Tuning a minibinder against D-aminoacyl-tRNA deacylase

The starting design is a 63-residue minibinder that lays two helices against its target, a bilaterian D-aminoacyl-tRNA deacylase. All structures and binding outcomes here are computed predictions, with nothing measured at the bench.

Target: MKAIIQRVSAAKVTVGDELISSIGRGLCVLVGITHSDTEKDVEYISRKLLALRLFEDTAGKRWQKSVKDEQLEILCVSQFTLYHRLKGNKPDFHLAMQGDAAQMLYNSFLKRLGKDYDGAKVKDGKFGAYMQVHIQNDGPVTVELESPVEDSKVIKDSQTKVNNCNEVKEPESTDTDK

Starting design: GEMLRRIRDEYAAFLEAYQEELAELRAKGPAAAEEIRELERFIATTTRRFERQLEEERRREAQ

A model of the two together, with the target as the first chain:
Amino acid sequence: MKAIIQRVSAAKVTVGDELISSIGRGLCVLVGITHSDTEKDVEYISRKLLALRLFEDTAGKRWQKSVKDEQLEILCVSQFTLYHRLKGNKPDFHLAMQGDAAQMLYNSFLKRLGKDYDGAKVKDGKFGAYMQVHIQNDGPVTVELESPVEDSKVIKDSQTKVNNCNEVKEPESTDTDK
Amino acid sequence: GEMLRRIRDEYAAFLEAYQEELAELRAKGPAAAEEIRELERFIATTTRRFERQLEEERRREAQ
């Protein structure tokens, strides 16, 4: 799961002449979902998004406060093109999850943001629609999050076993299963 | 020019804030190992984005 996060002074989504949603100061978040994504990836991206320190503190020190600390708005937009591959100069999007499965995970992401923060401050585009996303970037500041591609639960256990060394560790040879 | 200076200042402020965070996590010891790895990845990715912005702006100003 990927998120492109832009710090904004304003953002909005239109479909044709219809205003779908708008925010003032806050974050505009483009969300991409891939075939291997699950609720675990949703949890990771939502948690990291809400904790990222992208805003100034009261003393004007930059990169100190999260969107949650500042009680600011979040506009989320589904963006399948974040999972592209080029075939020459032509983009290919077969890595992007599509259809109802993608919409279910995207809706789960919005629901988790509402639950873990404030549903009134989380706005959405229109999933699957041809959207115009209007972004007034504040900076510019753009950052990226990507959820881990995880078959490495063993790596976390190896880190626990080598906490005495505080290093990345090779697999242990022990009397237990190898 | 002025845009290059603004990007450099934002980049310097980013590094100061997040390297301080990283140092605090490292002081907690091995229990924070996963958090350290995640933060190192975020810093590395964001650093590459700032470096691309600086390079692009240098090219634009060289025109």

Helix 1 runs along the target's loop residues R53, K61, R62 and W63. Helix 2 lies across the target's strand from T142 to L145 and reaches Y44 and K48 on a helix. Each trial mutates the best design so far, called the template. Mutated positions always belong to the binder.

1. E10, in helix 1, forms a salt bridge with the target's R62, hydrogen-bonds to W63 and rests against W63 and V141; E34, in helix 2, makes no steady contact. Do E10R and E34I together damage predicted binding? They do, severely, leaving no credible complex. Arginine would put a positive charge beside target R62, a plausible cause, though the two mutations are not separated.

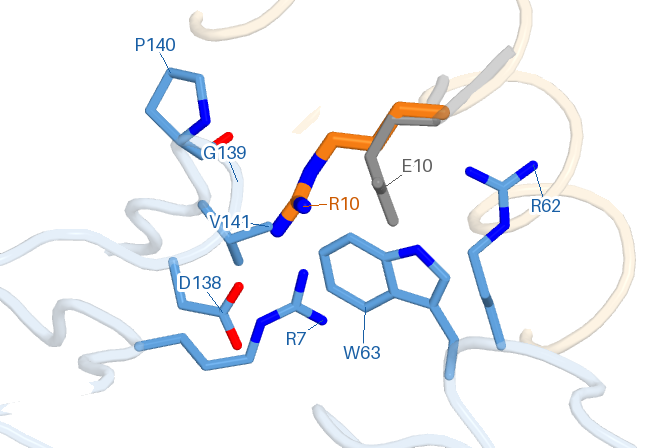
E10R overlaid on the template's pose, with the old side chain gray, the new one orange and target residues, including R7, R62 and W63, blue. The close-ups each come from a single predicted structure, whose polar contacts are dashed; a bond that most other predictions lack is treated as absent in the text.

2. Y18, in helix 1, hydrogen-bonds to the backbone of target R53 and leans on W63. Is the Y18W variant a stronger predicted binder than the template? No, far weaker, with no reliable placement. Tryptophan is aromatic too, but its larger ring lacks the hydroxyl that probably reaches that backbone.

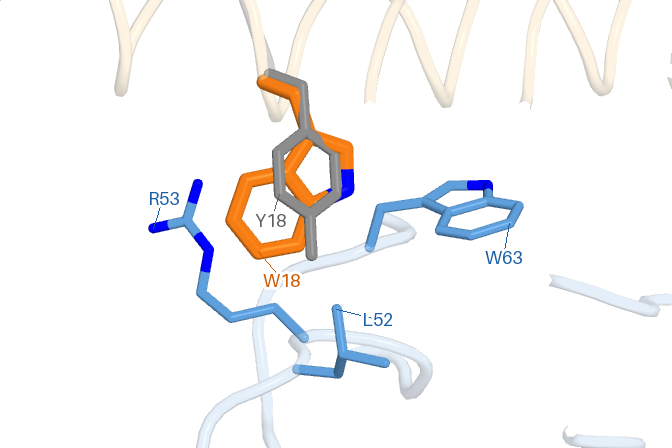
Y18W overlaid on the template's pose, near target L52, R53 and W63.

3. A13, in helix 1, sits against target R62. What happens if we introduce A13D? Predicted binding decreases sharply, and the binder's position becomes uncertain. An acid beside an arginine sounds attractive, but this spot may comfortably fit only a small side chain.

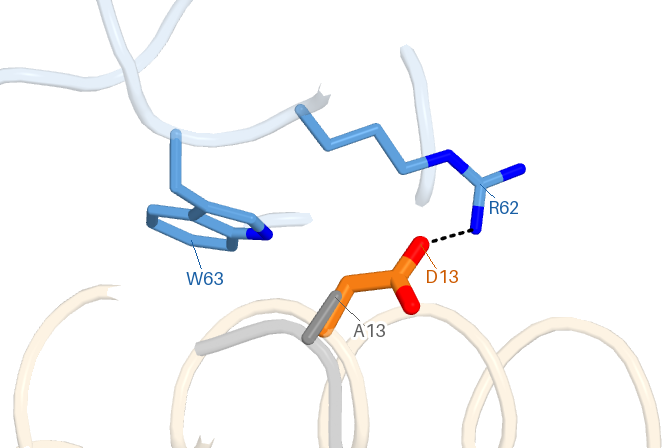
A13D beside target R62 and W63.

4. Y18D replaces the tyrosine touching target R53 and W63, while Q53M replaces a helix 2 glutamine that grazes target P140. What consequence does the pair have? Modelled binding becomes much weaker, without a dependable pose. Aspartate offers neither tyrosine's ring nor its reach, a likely problem, although methionine may contribute.

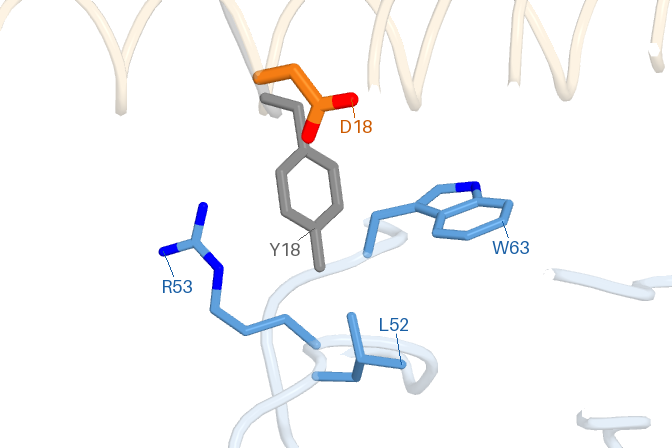
Y18D overlaid on the template's pose, near target L52, R53 and W63.

5. E10M changes only the glutamate that engages target R62, W63 and V141. Does the variant gain or lose predicted affinity? It loses a great deal, and no convincing complex emerges. Methionine has similar length but no charge, suggesting that the carboxylate's polar bonds are what matter.

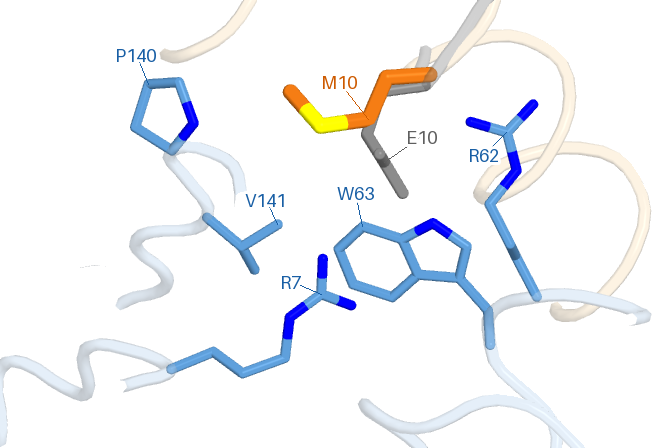
E10M overlaid on the template's pose, among target R7, R62, W63 and V141.

6. E10H replaces the same glutamate, and R37L changes a helix 2 residue with no steady target contact. Is the prediction better, worse or a tie? Far worse, with no trustworthy docking. Histidine can hydrogen-bond but cannot offer target R62 a negative charge, which may be explanation enough; leucine's share is unknown.

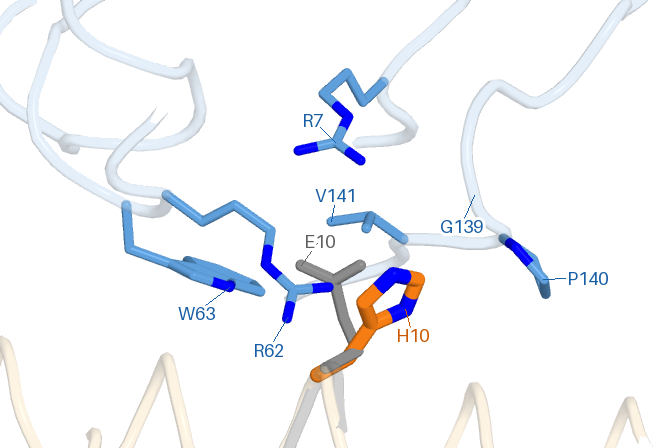
E10H overlaid on the template's pose, near target R7, R62 and W63.

7. F14, in helix 1, lies against target W63. Does F14M harm predicted binding? It does, badly, and the binder finds no settled position. Methionine is hydrophobic, but a flexible chain probably cannot replace a flat ring against tryptophan.

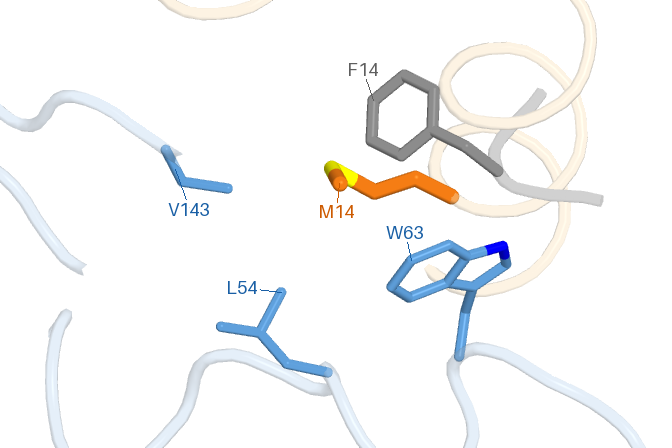
F14M with target L54, W63 and V143.

8. E10W removes the salt bridge to target R62, and A17T alters a helix 1 residue whose backbone hydrogen-bonds to target R53. Is this variant predicted to bind more strongly? No, much more weakly, with no clear pose. The lost acid is again a suspect, though threonine's branched side chain could also disturb the helix.

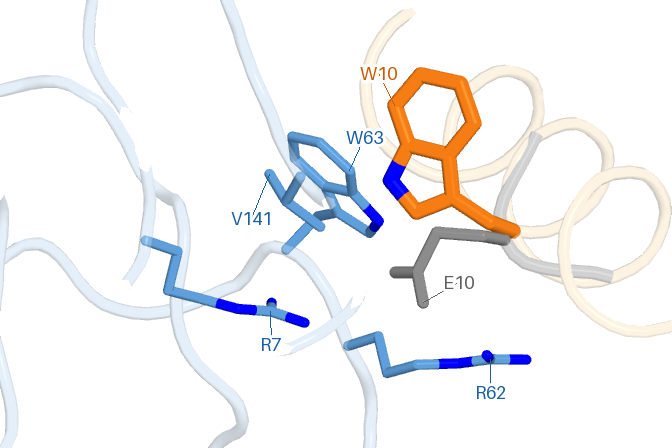
E10W overlaid on the template's pose, beside target R7, R62, W63 and V141.

9. R49, in helix 2, lies along target T142 and E144 and forms a salt bridge with the latter; A13 touches target R62. What happens with A13N and R49K? Computed binding falls steeply, and the placement is unreliable. Lysine keeps the charge but loses arginine's broad tip, while asparagine may crowd position 13. Either could be responsible.

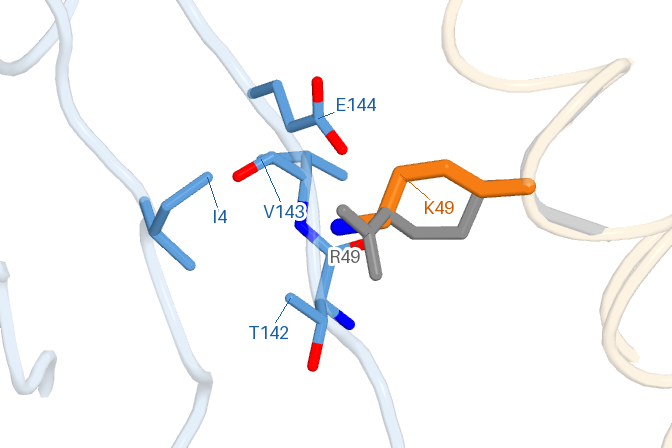
R49K overlaid on the template's pose, near target T142, V143 and E144.

10. The binder's Q53 only brushes target P140. What does Q53A do to predicted binding? Binding becomes stronger, and this variant is the new template. The alanine makes no steady target contact, so the gain may come from favoring the helix or removing an awkward polar group at the interface's edge.

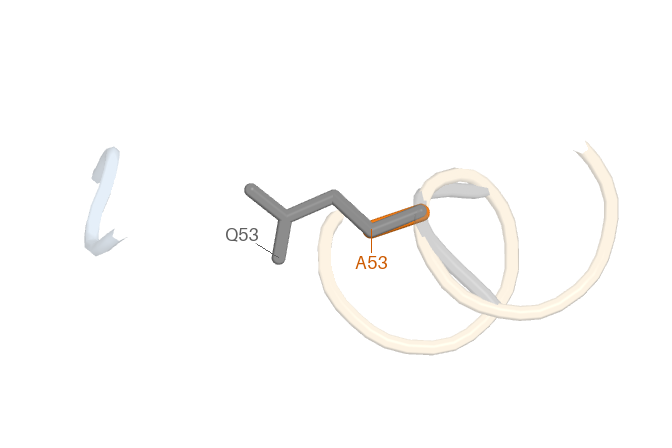
Q53A, with no target residue close enough to draw.

11. Y11, in helix 1, has no steady target contact, while F14 meets target W63. Do Y11F and F14L gain or lose predicted affinity? They lose heavily, giving no believable complex. Leucine, like methionine earlier, lacks the ring at position 14, the likelier culprit of the two.

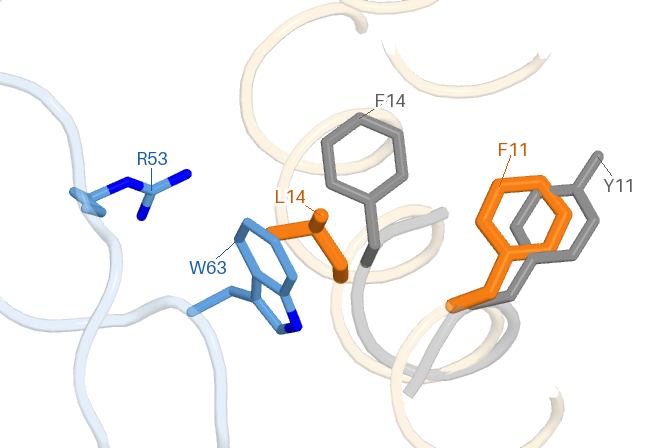
F14L and Y11F overlaid on the template's pose, with target R53 and W63.

12. A13L enlarges the residue against target R62, and R49Q replaces the arginine that touches target T142 and pairs with E144. Is the prediction better, worse or a tie? Much worse, with the docking left in doubt. Crowding and a lost salt bridge are both plausible, and this trial cannot distinguish them.

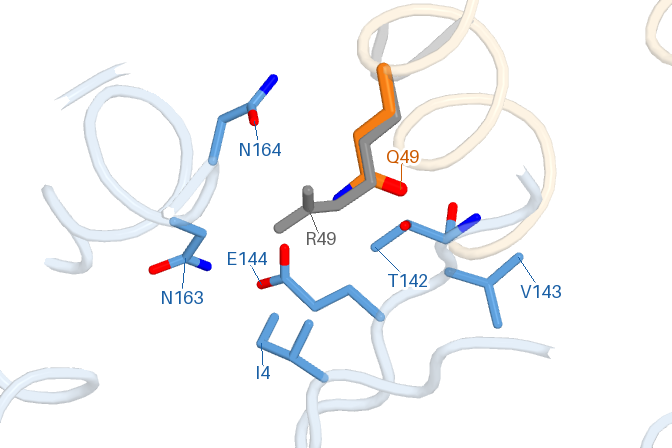
R49Q overlaid on the template's pose, near target T142, V143 and E144.

13. A13D, at the contact with target R62, is now paired with E56Q, at a helix 2 position without steady contact. Does this damage predicted binding? It does; binding suffers. D13 touches R62 and forms a salt bridge with it, and Q56 grazes target K178. But the pose shifts: D9 loses its backbone hydrogen bond to target R62, and T45 leaves target E144. The new bridge seems to come at the cost of fit.

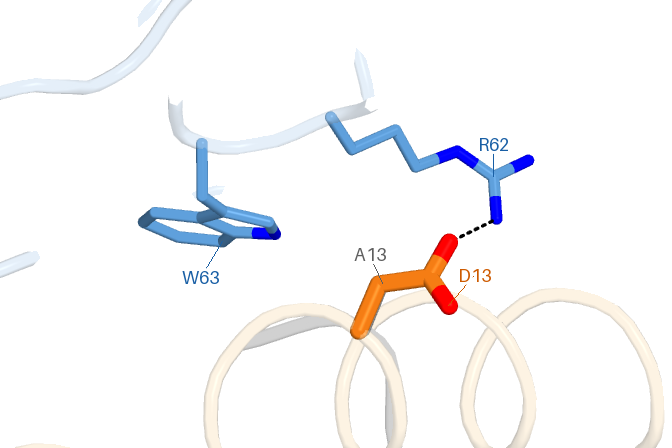
A13D next to target R62 and W63.

14. T47 and L54, both in helix 2, make no steady target contact. Do T47S and L54I make a stronger predicted binder? Yes, stronger, and both join the template. Neither new residue engages the target, and T45 loses its contact with target E144, so the contacts do not explain the gain.

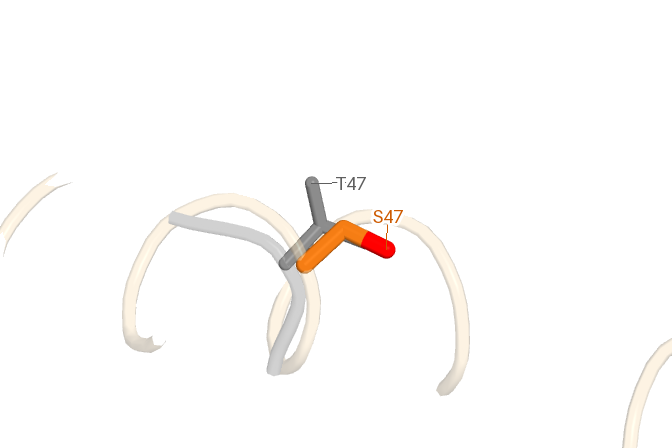
T47S, with no target residue near enough to show.

15. E20, in helix 1, forms a salt bridge with target K61. What happens if we make E20Q? Predicted binding stays about the same, and the template keeps E20. Glutamine makes no steady contact, so the bridge appears dispensable, perhaps because water competes well for these charges.

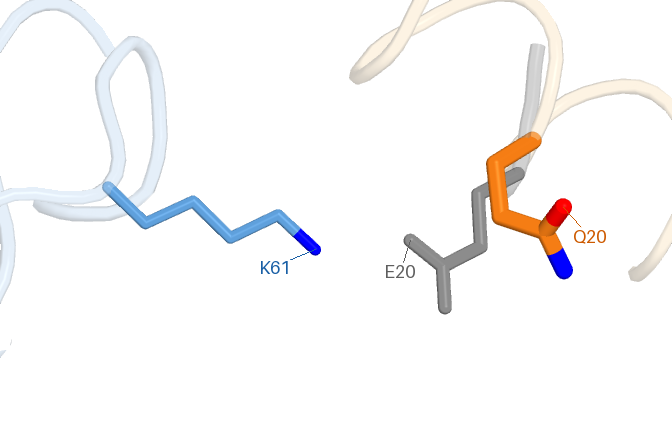
E20Q with target K61.

16. In helix 1, L15 has no steady target contact, while E21 lies against target R53 and forms a salt bridge with it. What consequence do L15R and E21R have? Modelled binding becomes stronger, and both enter the template. R15 stays clear of the target, R21 rests on R53 despite their like charges, and E38 gains a hydrogen bond to target Y44. Arginines can stack, which may help, but neither mutation can be credited alone.

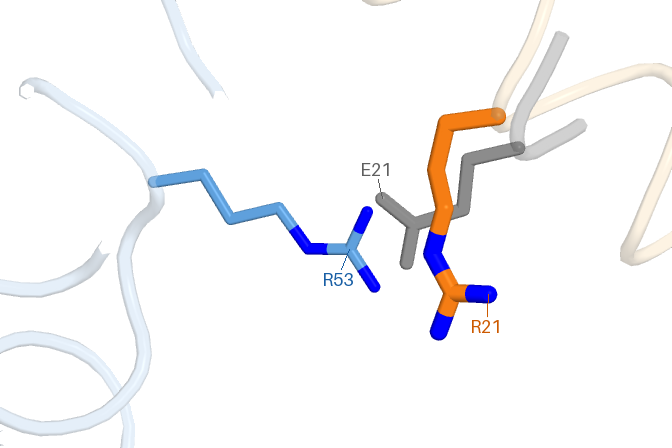
E21R beside target R53.

17. D9, in helix 1, holds target R62 through a backbone hydrogen bond and a salt bridge; F42, in helix 2, nestles against target L52, V143 and L145. Do D9W and F42L gain or lose predicted affinity? They lose much of it, and no secure pose remains. Removing the acid or underfilling the hydrophobic patch could each be the cause.

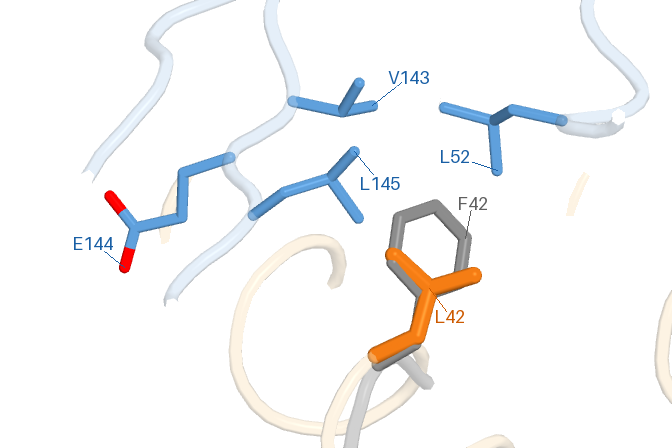
F42L overlaid on the template's pose, against target L52, V143, E144 and L145.

The best design comes from trial 16 and carries L15R, E21R, T47S, Q53A and L54I. Its interface is confidently modelled, and it is predicted to bind far better than the start.

Final design: GEMLRRIRDEYAAFREAYQERLAELRAKGPAAAEEIRELERFIATTSRRFERAIEEERRREAQ

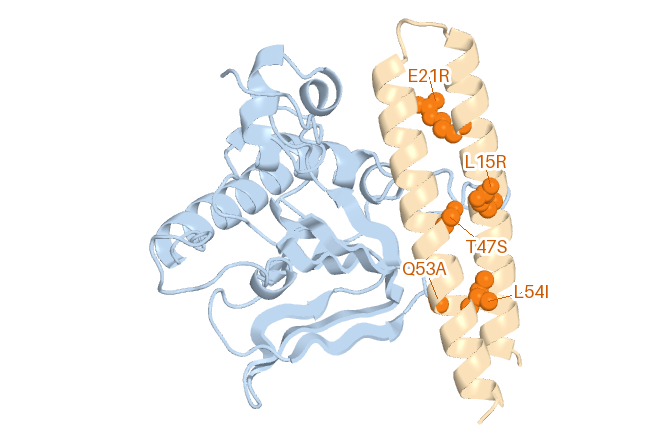
The final complex, with the target pale blue, the binder pale orange and side chains that differ from the start as orange spheres.

What does this target want? The predictions favor surrounding its R62 and W63 with an acid at binder position 10, a small alanine at 13, phenylalanine at 14 and tyrosine at 18. In the final model, E10 also pairs with target R7, and F50 adds another ring against W63. The predictions also support keeping D9 for target R62, F42 for the L52, V143 and L145 patch, and R49 for E144, though these were only changed alongside other mutations.

They disfavor removing the charge at 10, enlarging 13 or swapping the rings at 14 and 18, even for similar side chains. The salt bridges from 20 and 21 appear optional. The computed gains come from the interface's margins and positions outside it, with the core side chains left intact.